Mutating a nanobody against a Streptomyces DUF6221 family protein

Target sequence: MIDDLIHFLRARCNEERQTAMALRMQNWQSVVAEVNSRQAVVDACERATILAAGATRRVAEMTAEGIPVQTDDLVDAARLEGQAAALSHALALLAQPYARHPHYQPEWRPR

Starting nanobody: QVQLQESGGGLVQPGGSLRLSCAASGFTFGYSLMSWVRQAPGEGREWVSSIFIGTGGTYYADSVKGRFTIARDNVKNTLYLLMDSLKSDDTAVYYCAKVELGLDPETNRVYWGQGTQVTVSS

This is the structural model for those sequences.
């Protein structure tokens, strides 16, 4: 489930950010910037997932109610789903370095 | 042209499980969204779950999240709804629907099955 992967990666980012800052690592500012970049991808995936779910729900509810689904409605839902799917795959790739972490789930491994 | 036929409904006790199937036949072009929709007696139709053909992305109504699973077998061209932890308010006729982009720019096509009854009762 993508929600568990999002939470996992956020936890890893928080730990790495805090460690770099607390230990005053030699290149800590660069480490923090890199961690923030990874977290930005996680946040983008969460937003894309929410948008895709909303657009898909609108199309599906219009269908259920017998309201005509316009081409733009389905195209928009498909586009947002594609964005969410691509970002979900990116999170799976970003999680690979943590494959030995006790909370890592094998089903997150990218295809 | 496209025909959808549901099966697998029946009577189950609360807490029980059921698997619905929707066999698709006929041919369609383009990208599509397949859905399960249910209608309880005296109520309007309610969306349950959807899957995008292509990416395989799945979506659920809040009322069924964590209890129902939508899946598709692309080889058999069959849509499934795995229903766990069934409650009395899940009692309804369950329909399979397909919304697709046609090669015709006029409108999308919506196809419906005939429905299968699910009754959750002690």
């Amino acid at each position: 489930m993508i929600d568990d992967l999002i939470h996992f990666l956020r936890a890893r980012c928080n730990e790495e950010r805090q460690t770099a800052m607390a230990l005053r690592m030699q290149n800590w500012q660069s480490v923090v910037a890199e961690v923030n970049s990874r977290q930005a991808v996680v946040d983008a995936c969460e937003r894309a997932t929410i948008l895709a779910a909303g657009a898909t729900r609108r199309v599906a509810e219009m269908t259920a109610e017998g309201i005509p689904v316009q081409t733009d409605d389905l195209v928009d839902a498909a586009r947002l789903e594609g964005q969410a799917a691509a970002l979900s795959h990116a999170l799976a790739l970003l999680a690979q370095p943590y494959a030995r972490h006790p909370h890592y789930q094998p089903e997150w491994r990218p295809r | 042209q496209v025909q959808l036929q549901e099966s697998g409904g029946g009577l189950v006790q609360p807490g029980g499980s059921l698997r619905l199937s929707c066999a698709a036949s006929g041919f369609t072009f383009g990208y599509s969204l397949m859905s399960w929709v249910r209608q309880a007696p005296g109520e309007g139709r309610e969306w349950v779950s959807s899957i995008f053909i292509g990416t395989g992305g799945t979506y659920y109504a809040d009322s069924v999240k964590g209890r129902f699973t939508i899946a598709r077998d692309n080889v058999k061209n069959t849509l499934y709804l795995l229903m766990d932890s069934l409650k009395s308010d899940d009692t309804a006729v369950y329909y399979c629907a397909k919304v697709e982009l046609g090669l015709d720019p006029e409108t999308n096509r919506v196809y419906w099955g005939q429905g299968t009854q699910v009754t959750v009762s002690s």

The site on the target was mostly helical: two stretches, A52 to E65 and T71 to A85, joined by a loop containing V69 and Q70. It was rich in alanine and other aliphatic side chains, interspersed with polar ones such as T56 and E81. The binder, a 122-residue nanobody, met it with all three CDRs and several framework residues. Numbering is sequential along each chain and follows no antibody scheme.

Every structure here, and every gain, loss or tie in binding, was computed rather than measured. Each mutant was made from and compared with the best design so far, called the working design.

1. Y59->P replaced a CDR2 tyrosine that lay against target A52, A53, T56 and E81 and hydrogen-bonded to E81. Once it was introduced, the nanobody was predicted to be a far weaker binder. No reliable pose emerged, plausibly because proline offers neither the broad aromatic face nor the hydroxyl.

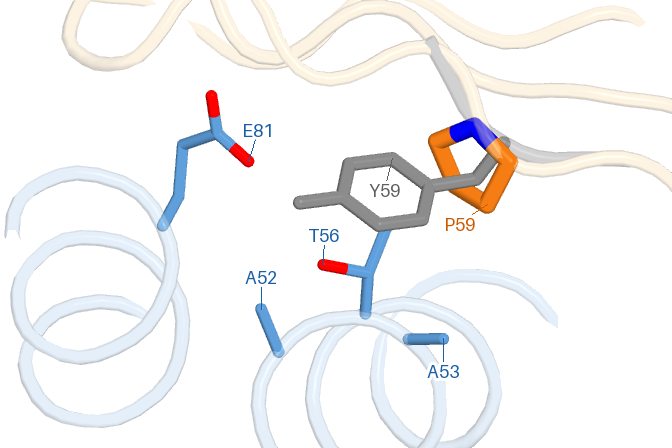
Y59->P laid onto the earlier pose near target A52, A53, T56 and E81, with the old side chain gray, the new one orange and target residues blue. Only one of the repeated predictions is pictured each time, with dashes for its possible hydrogen bonds; the description keeps to bonds found in a majority of the models.

2. S50->E changed a CDR2 serine that only grazed target T56 and A60. The mutant's predicted affinity sank far below that of the working design. It could not be placed with confidence, and a longer, charged side chain may have lacked room or a partner here.

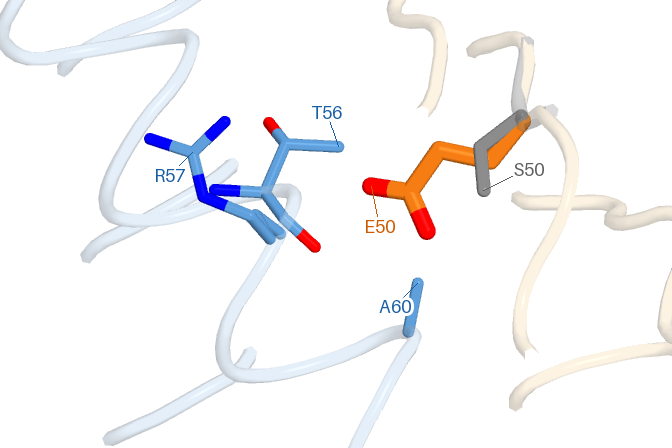
S50->E laid onto the earlier pose, with target T56, R57 and A60.

3. V110->H altered a CDR3 valine in marginal contact with target T63. With this mutation made, binding was expected to be comparable, and valine was retained. The histidine rested on target V69 and hydrogen-bonded to its backbone, while binder L101 lost contact with target T71. The gain and loss may have cancelled.

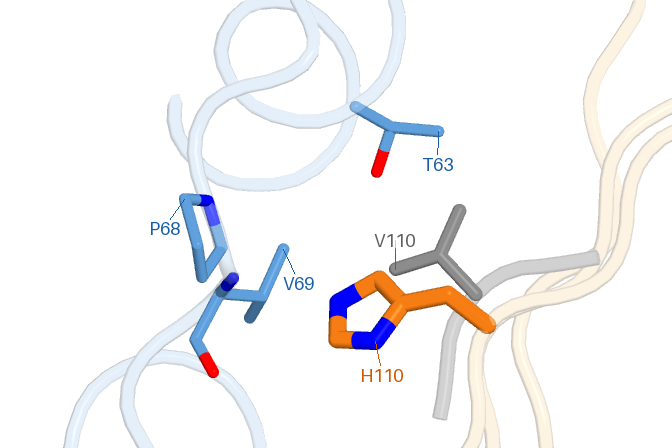
V110->H with target T63, P68 and V69.

4. E100->L removed the charge from a CDR3 residue that just brushed target L74. Its computed effect on binding was unfavorable. Leucine beside leucine might look attractive, but there was no dependable pose to show such a contact.

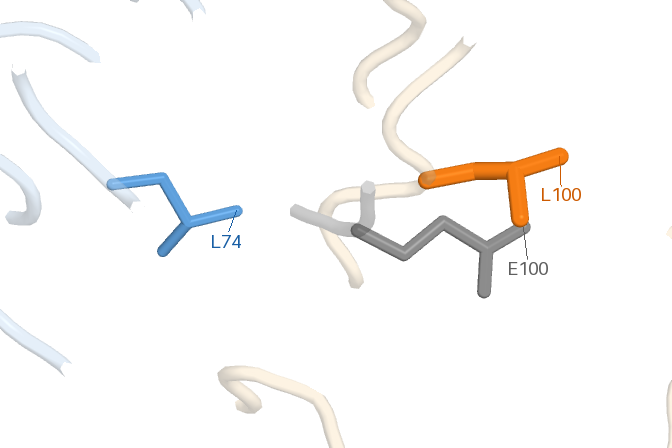
E100->L laid onto the earlier pose beside target L74.

5. E100->Y put an aromatic ring at the same position, at the edge of target L74. This mutant was predicted to bind much worse, and its placement was also uncertain. Glutamate's slight contact explained neither loss, though its charge may have helped CDR3 keep its shape.

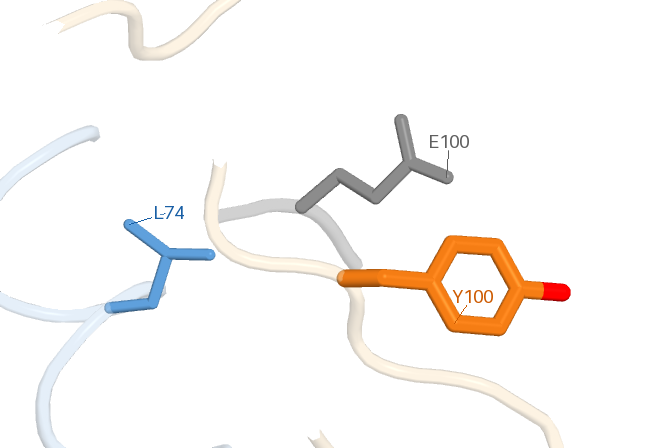
E100->Y laid onto the earlier pose beside target L74.

6. N108->S shortened a CDR3 residue that hydrogen-bonded to the backbone of target V69 and Q70. Predicted binding went up, and this mutant became the working design. S108 sat against target V69, and their backbones shared a hydrogen bond, suggesting that the smaller side chain let the two loops fit more closely. The gain came even though binder K65 now lay near the like-charged target R57.

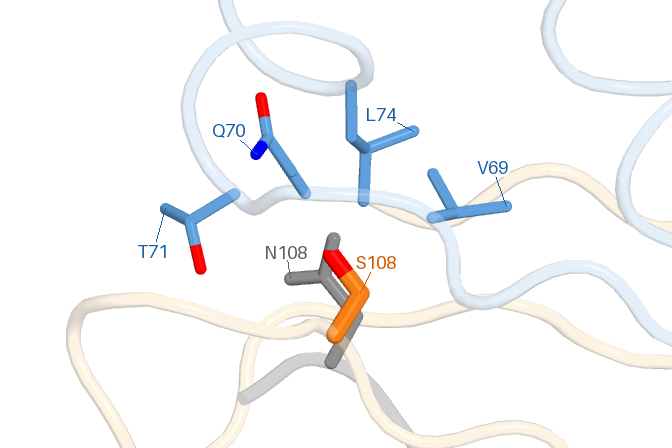
N108->S with target V69, Q70, T71 and L74.

7. Y59->L, made with S108 in place, exchanged the tyrosine covering target A52, A53, T56 and E81 for an aliphatic residue. With leucine introduced, the modelled nanobody became a far weaker binder. No convincing pose was found. Hydrophobicity alone apparently could not replace a flat ring and a hydrogen bond to target E81.

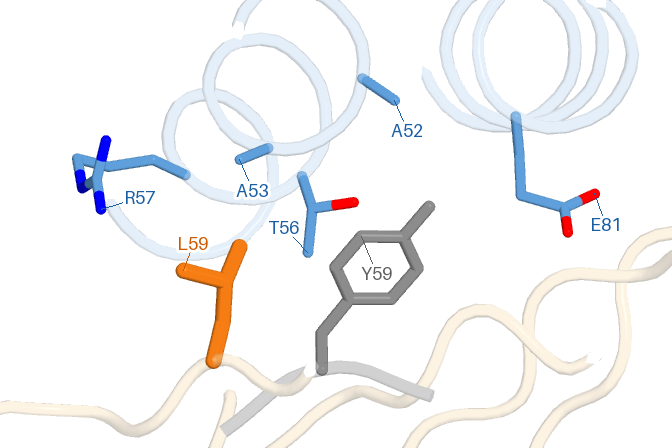
Y59->L with target A52, A53, T56, R57 and E81.

8. Y59->P was repeated in the S108 background, removing the same packing and the bond to target E81. Computed affinity fell below that of the working design. The nanobody adopted a different pose, in which P59 touched only target T56, so the tyrosine probably helped set the binding orientation.

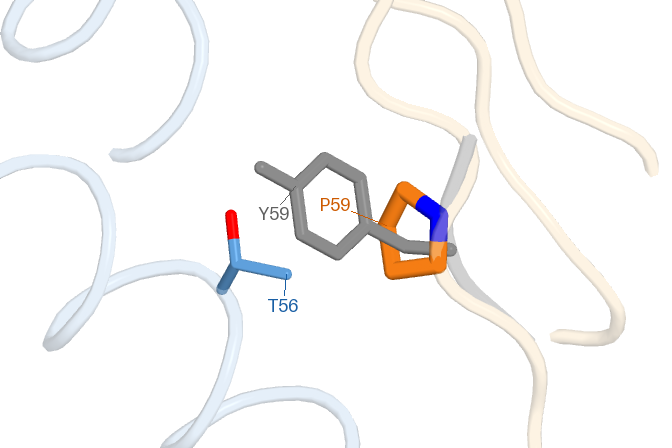
Y59->P near target T56, with the old binder laid onto the new pose.

9. L101->Y enlarged a CDR3 leucine nestled against target T71, L74 and V75. With this change, binding was expected to be much poorer. The complex could not be modelled confidently. A compact aliphatic side chain presumably suited this patch better than a long, rigid one with a polar tip.

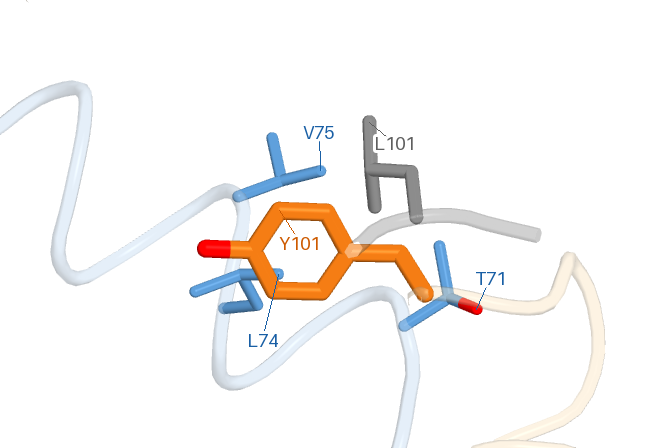
L101->Y laid onto the earlier pose, with target T71, L74 and V75.

10. F52->N put a small amide in place of the CDR2 ring that contacted target T56, A77, A78 and E81. The predicted effect was strongly unfavorable, and no trustworthy pose resulted. Alanines leave shallow, nonpolar space on a helix, which asparagine was probably too short and polar to fill.

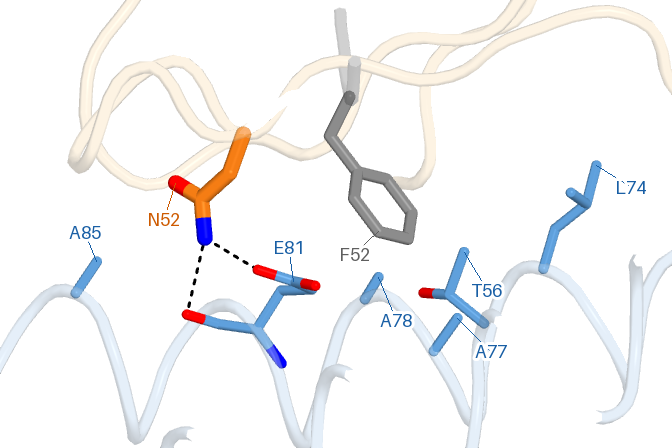
F52->N with target T56, L74, A77, A78, E81 and A85.

11. F52->G removed altogether the side chain spanning target T56, A77, A78 and E81. In the prediction, this mutant bound much worse. It too lacked a reliable pose, consistent with a need for nonpolar bulk between the helices.

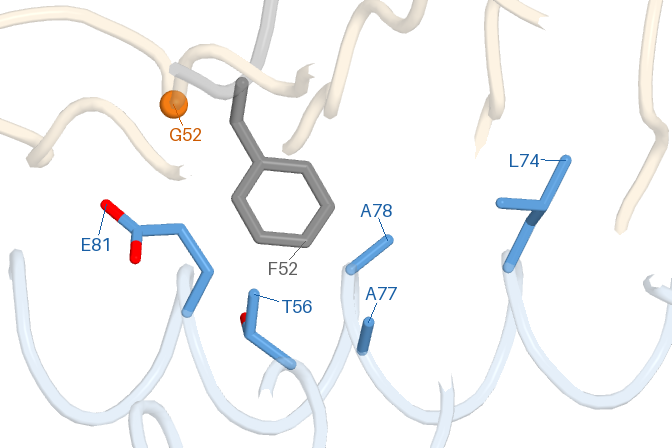
F52->G with target T56, L74, A77, A78 and E81.

12. T107->G stripped the side chain from a CDR3 residue that scarcely reached target V69 and T71. Computed binding dropped sharply, and the pose was uncertain. Such faint contacts did not explain the drop, but glycine may have made the loop too flexible.

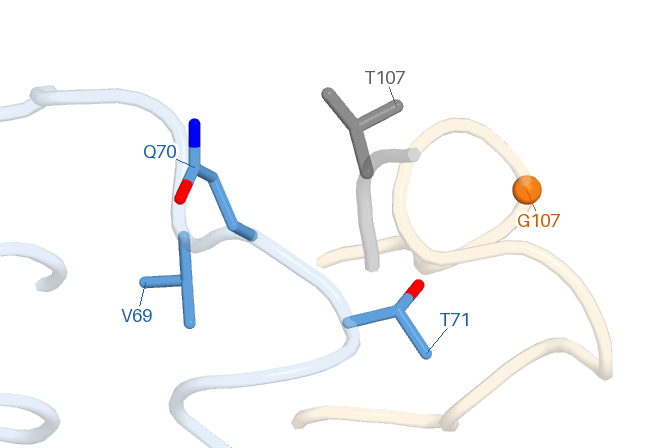
T107->G laid onto the earlier pose, with target V69, Q70 and T71.

13. Y59->N substituted a short polar residue for the ring over target A52, A53, T56 and E81. Once asparagine was in place, the nanobody was predicted to bind far more weakly. The pose changed, leaving N59 against target T56 alone. Asparagine can donate hydrogen bonds, but it seemingly lacked tyrosine's reach and surface.

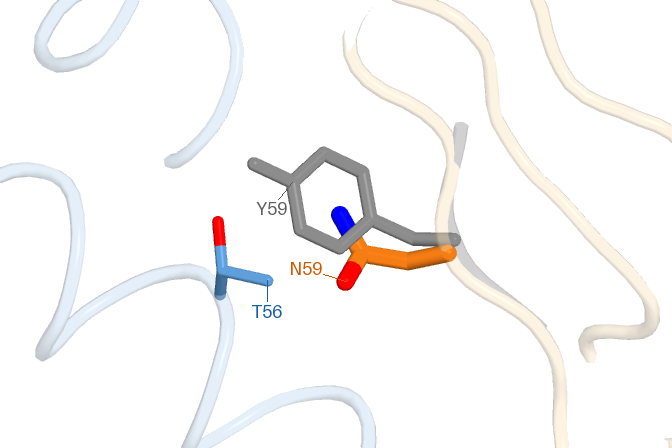
Y59->N near target T56, with the old binder laid onto the new pose.

14. E106->P changed a CDR3 residue whose backbone hydrogen-bonded to that of target T71. Modelled affinity sank far below the working design's, with no credible pose. Proline has no backbone NH and restricts the chain's geometry, and either feature could have disrupted the pairing.

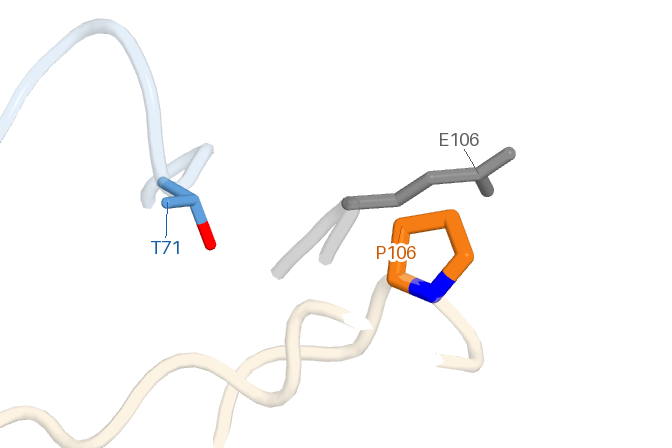
E106->P laid onto the earlier pose beside target T71.

15. F52->W enlarged the ring lying against target T56, A77, A78 and E81. With this mutation made, binding was expected to be far better, and the mutant became the working design. W52 kept those contacts, reached target L74 and hydrogen-bonded to target T56. Elsewhere, binder T55 gained contact with target A85 and binder V99 with target L74, while binder K65 was no longer close to target R57. The indole probably filled the space between the helices more fully, with its NH suiting the neighboring threonine.

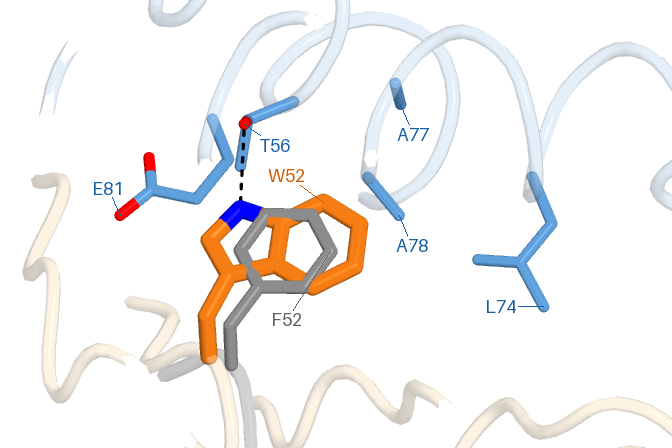
F52->W with target T56, L74, A77, A78 and E81.

16. E106->Q, made with W52 and S108 in place, neutralized the residue paired with the backbone of target T71. Its computed effect was essentially null, and glutamate was retained. The backbone bond survived, although binder R45 lost a hydrogen bond to the backbone of target A64. Together with the proline mutant, this suggested that the main chain mattered more here than the charge.

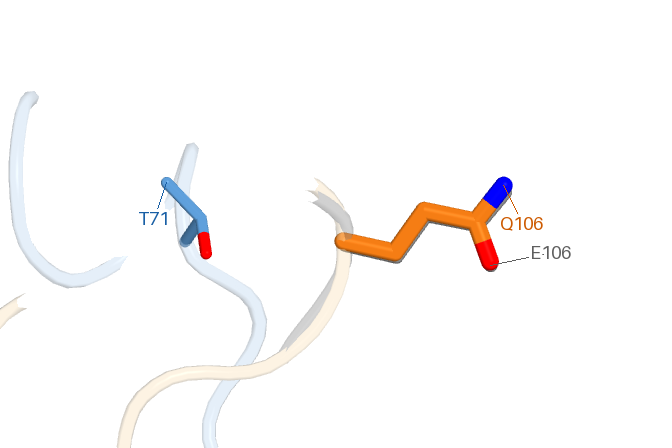
E106->Q beside target T71.

The best design carried N108->S and F52->W. It had a confidently modelled interface and was predicted to bind far better than the starting nanobody.

Final nanobody: QVQLQESGGGLVQPGGSLRLSCAASGFTFGYSLMSWVRQAPGEGREWVSSIWIGTGGTYYADSVKGRFTIARDNVKNTLYLLMDSLKSDDTAVYYCAKVELGLDPETSRVYWGQGTQVTVSS

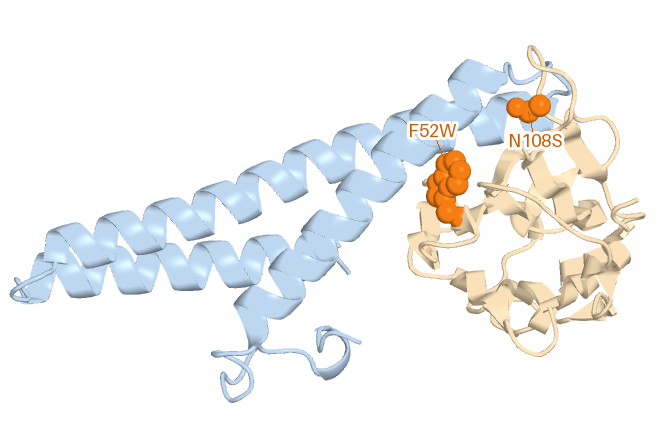
The final complex, with the target pale blue, the binder pale orange and the side chains changed by F52->W and N108->S as orange spheres.

Against this target, the predictions favored two large aromatic residues in CDR2. Tryptophan at binder position 52 bridged the helices and hydrogen-bonded to target T56, while tyrosine at 59 covered target A52 and A53 and bonded to E81. In CDR3 they favored leucine at 101 against target L74 and V75, a small serine at 108 beside target V69, and a backbone at 106 able to pair with target T71, with either glutamate or glutamine. Binder framework residues V37, R45, W47 and W112 also lined the interface, but their preferences went untested.

The predictions disfavored smaller, nonaromatic residues at binder positions 52 and 59, glutamate at 50, leucine or tyrosine in place of E100, and tyrosine at 101. They also argued against proline at 106 and glycine at 107, where CDR3 probably needed to hold a shape that matched the target's backbone.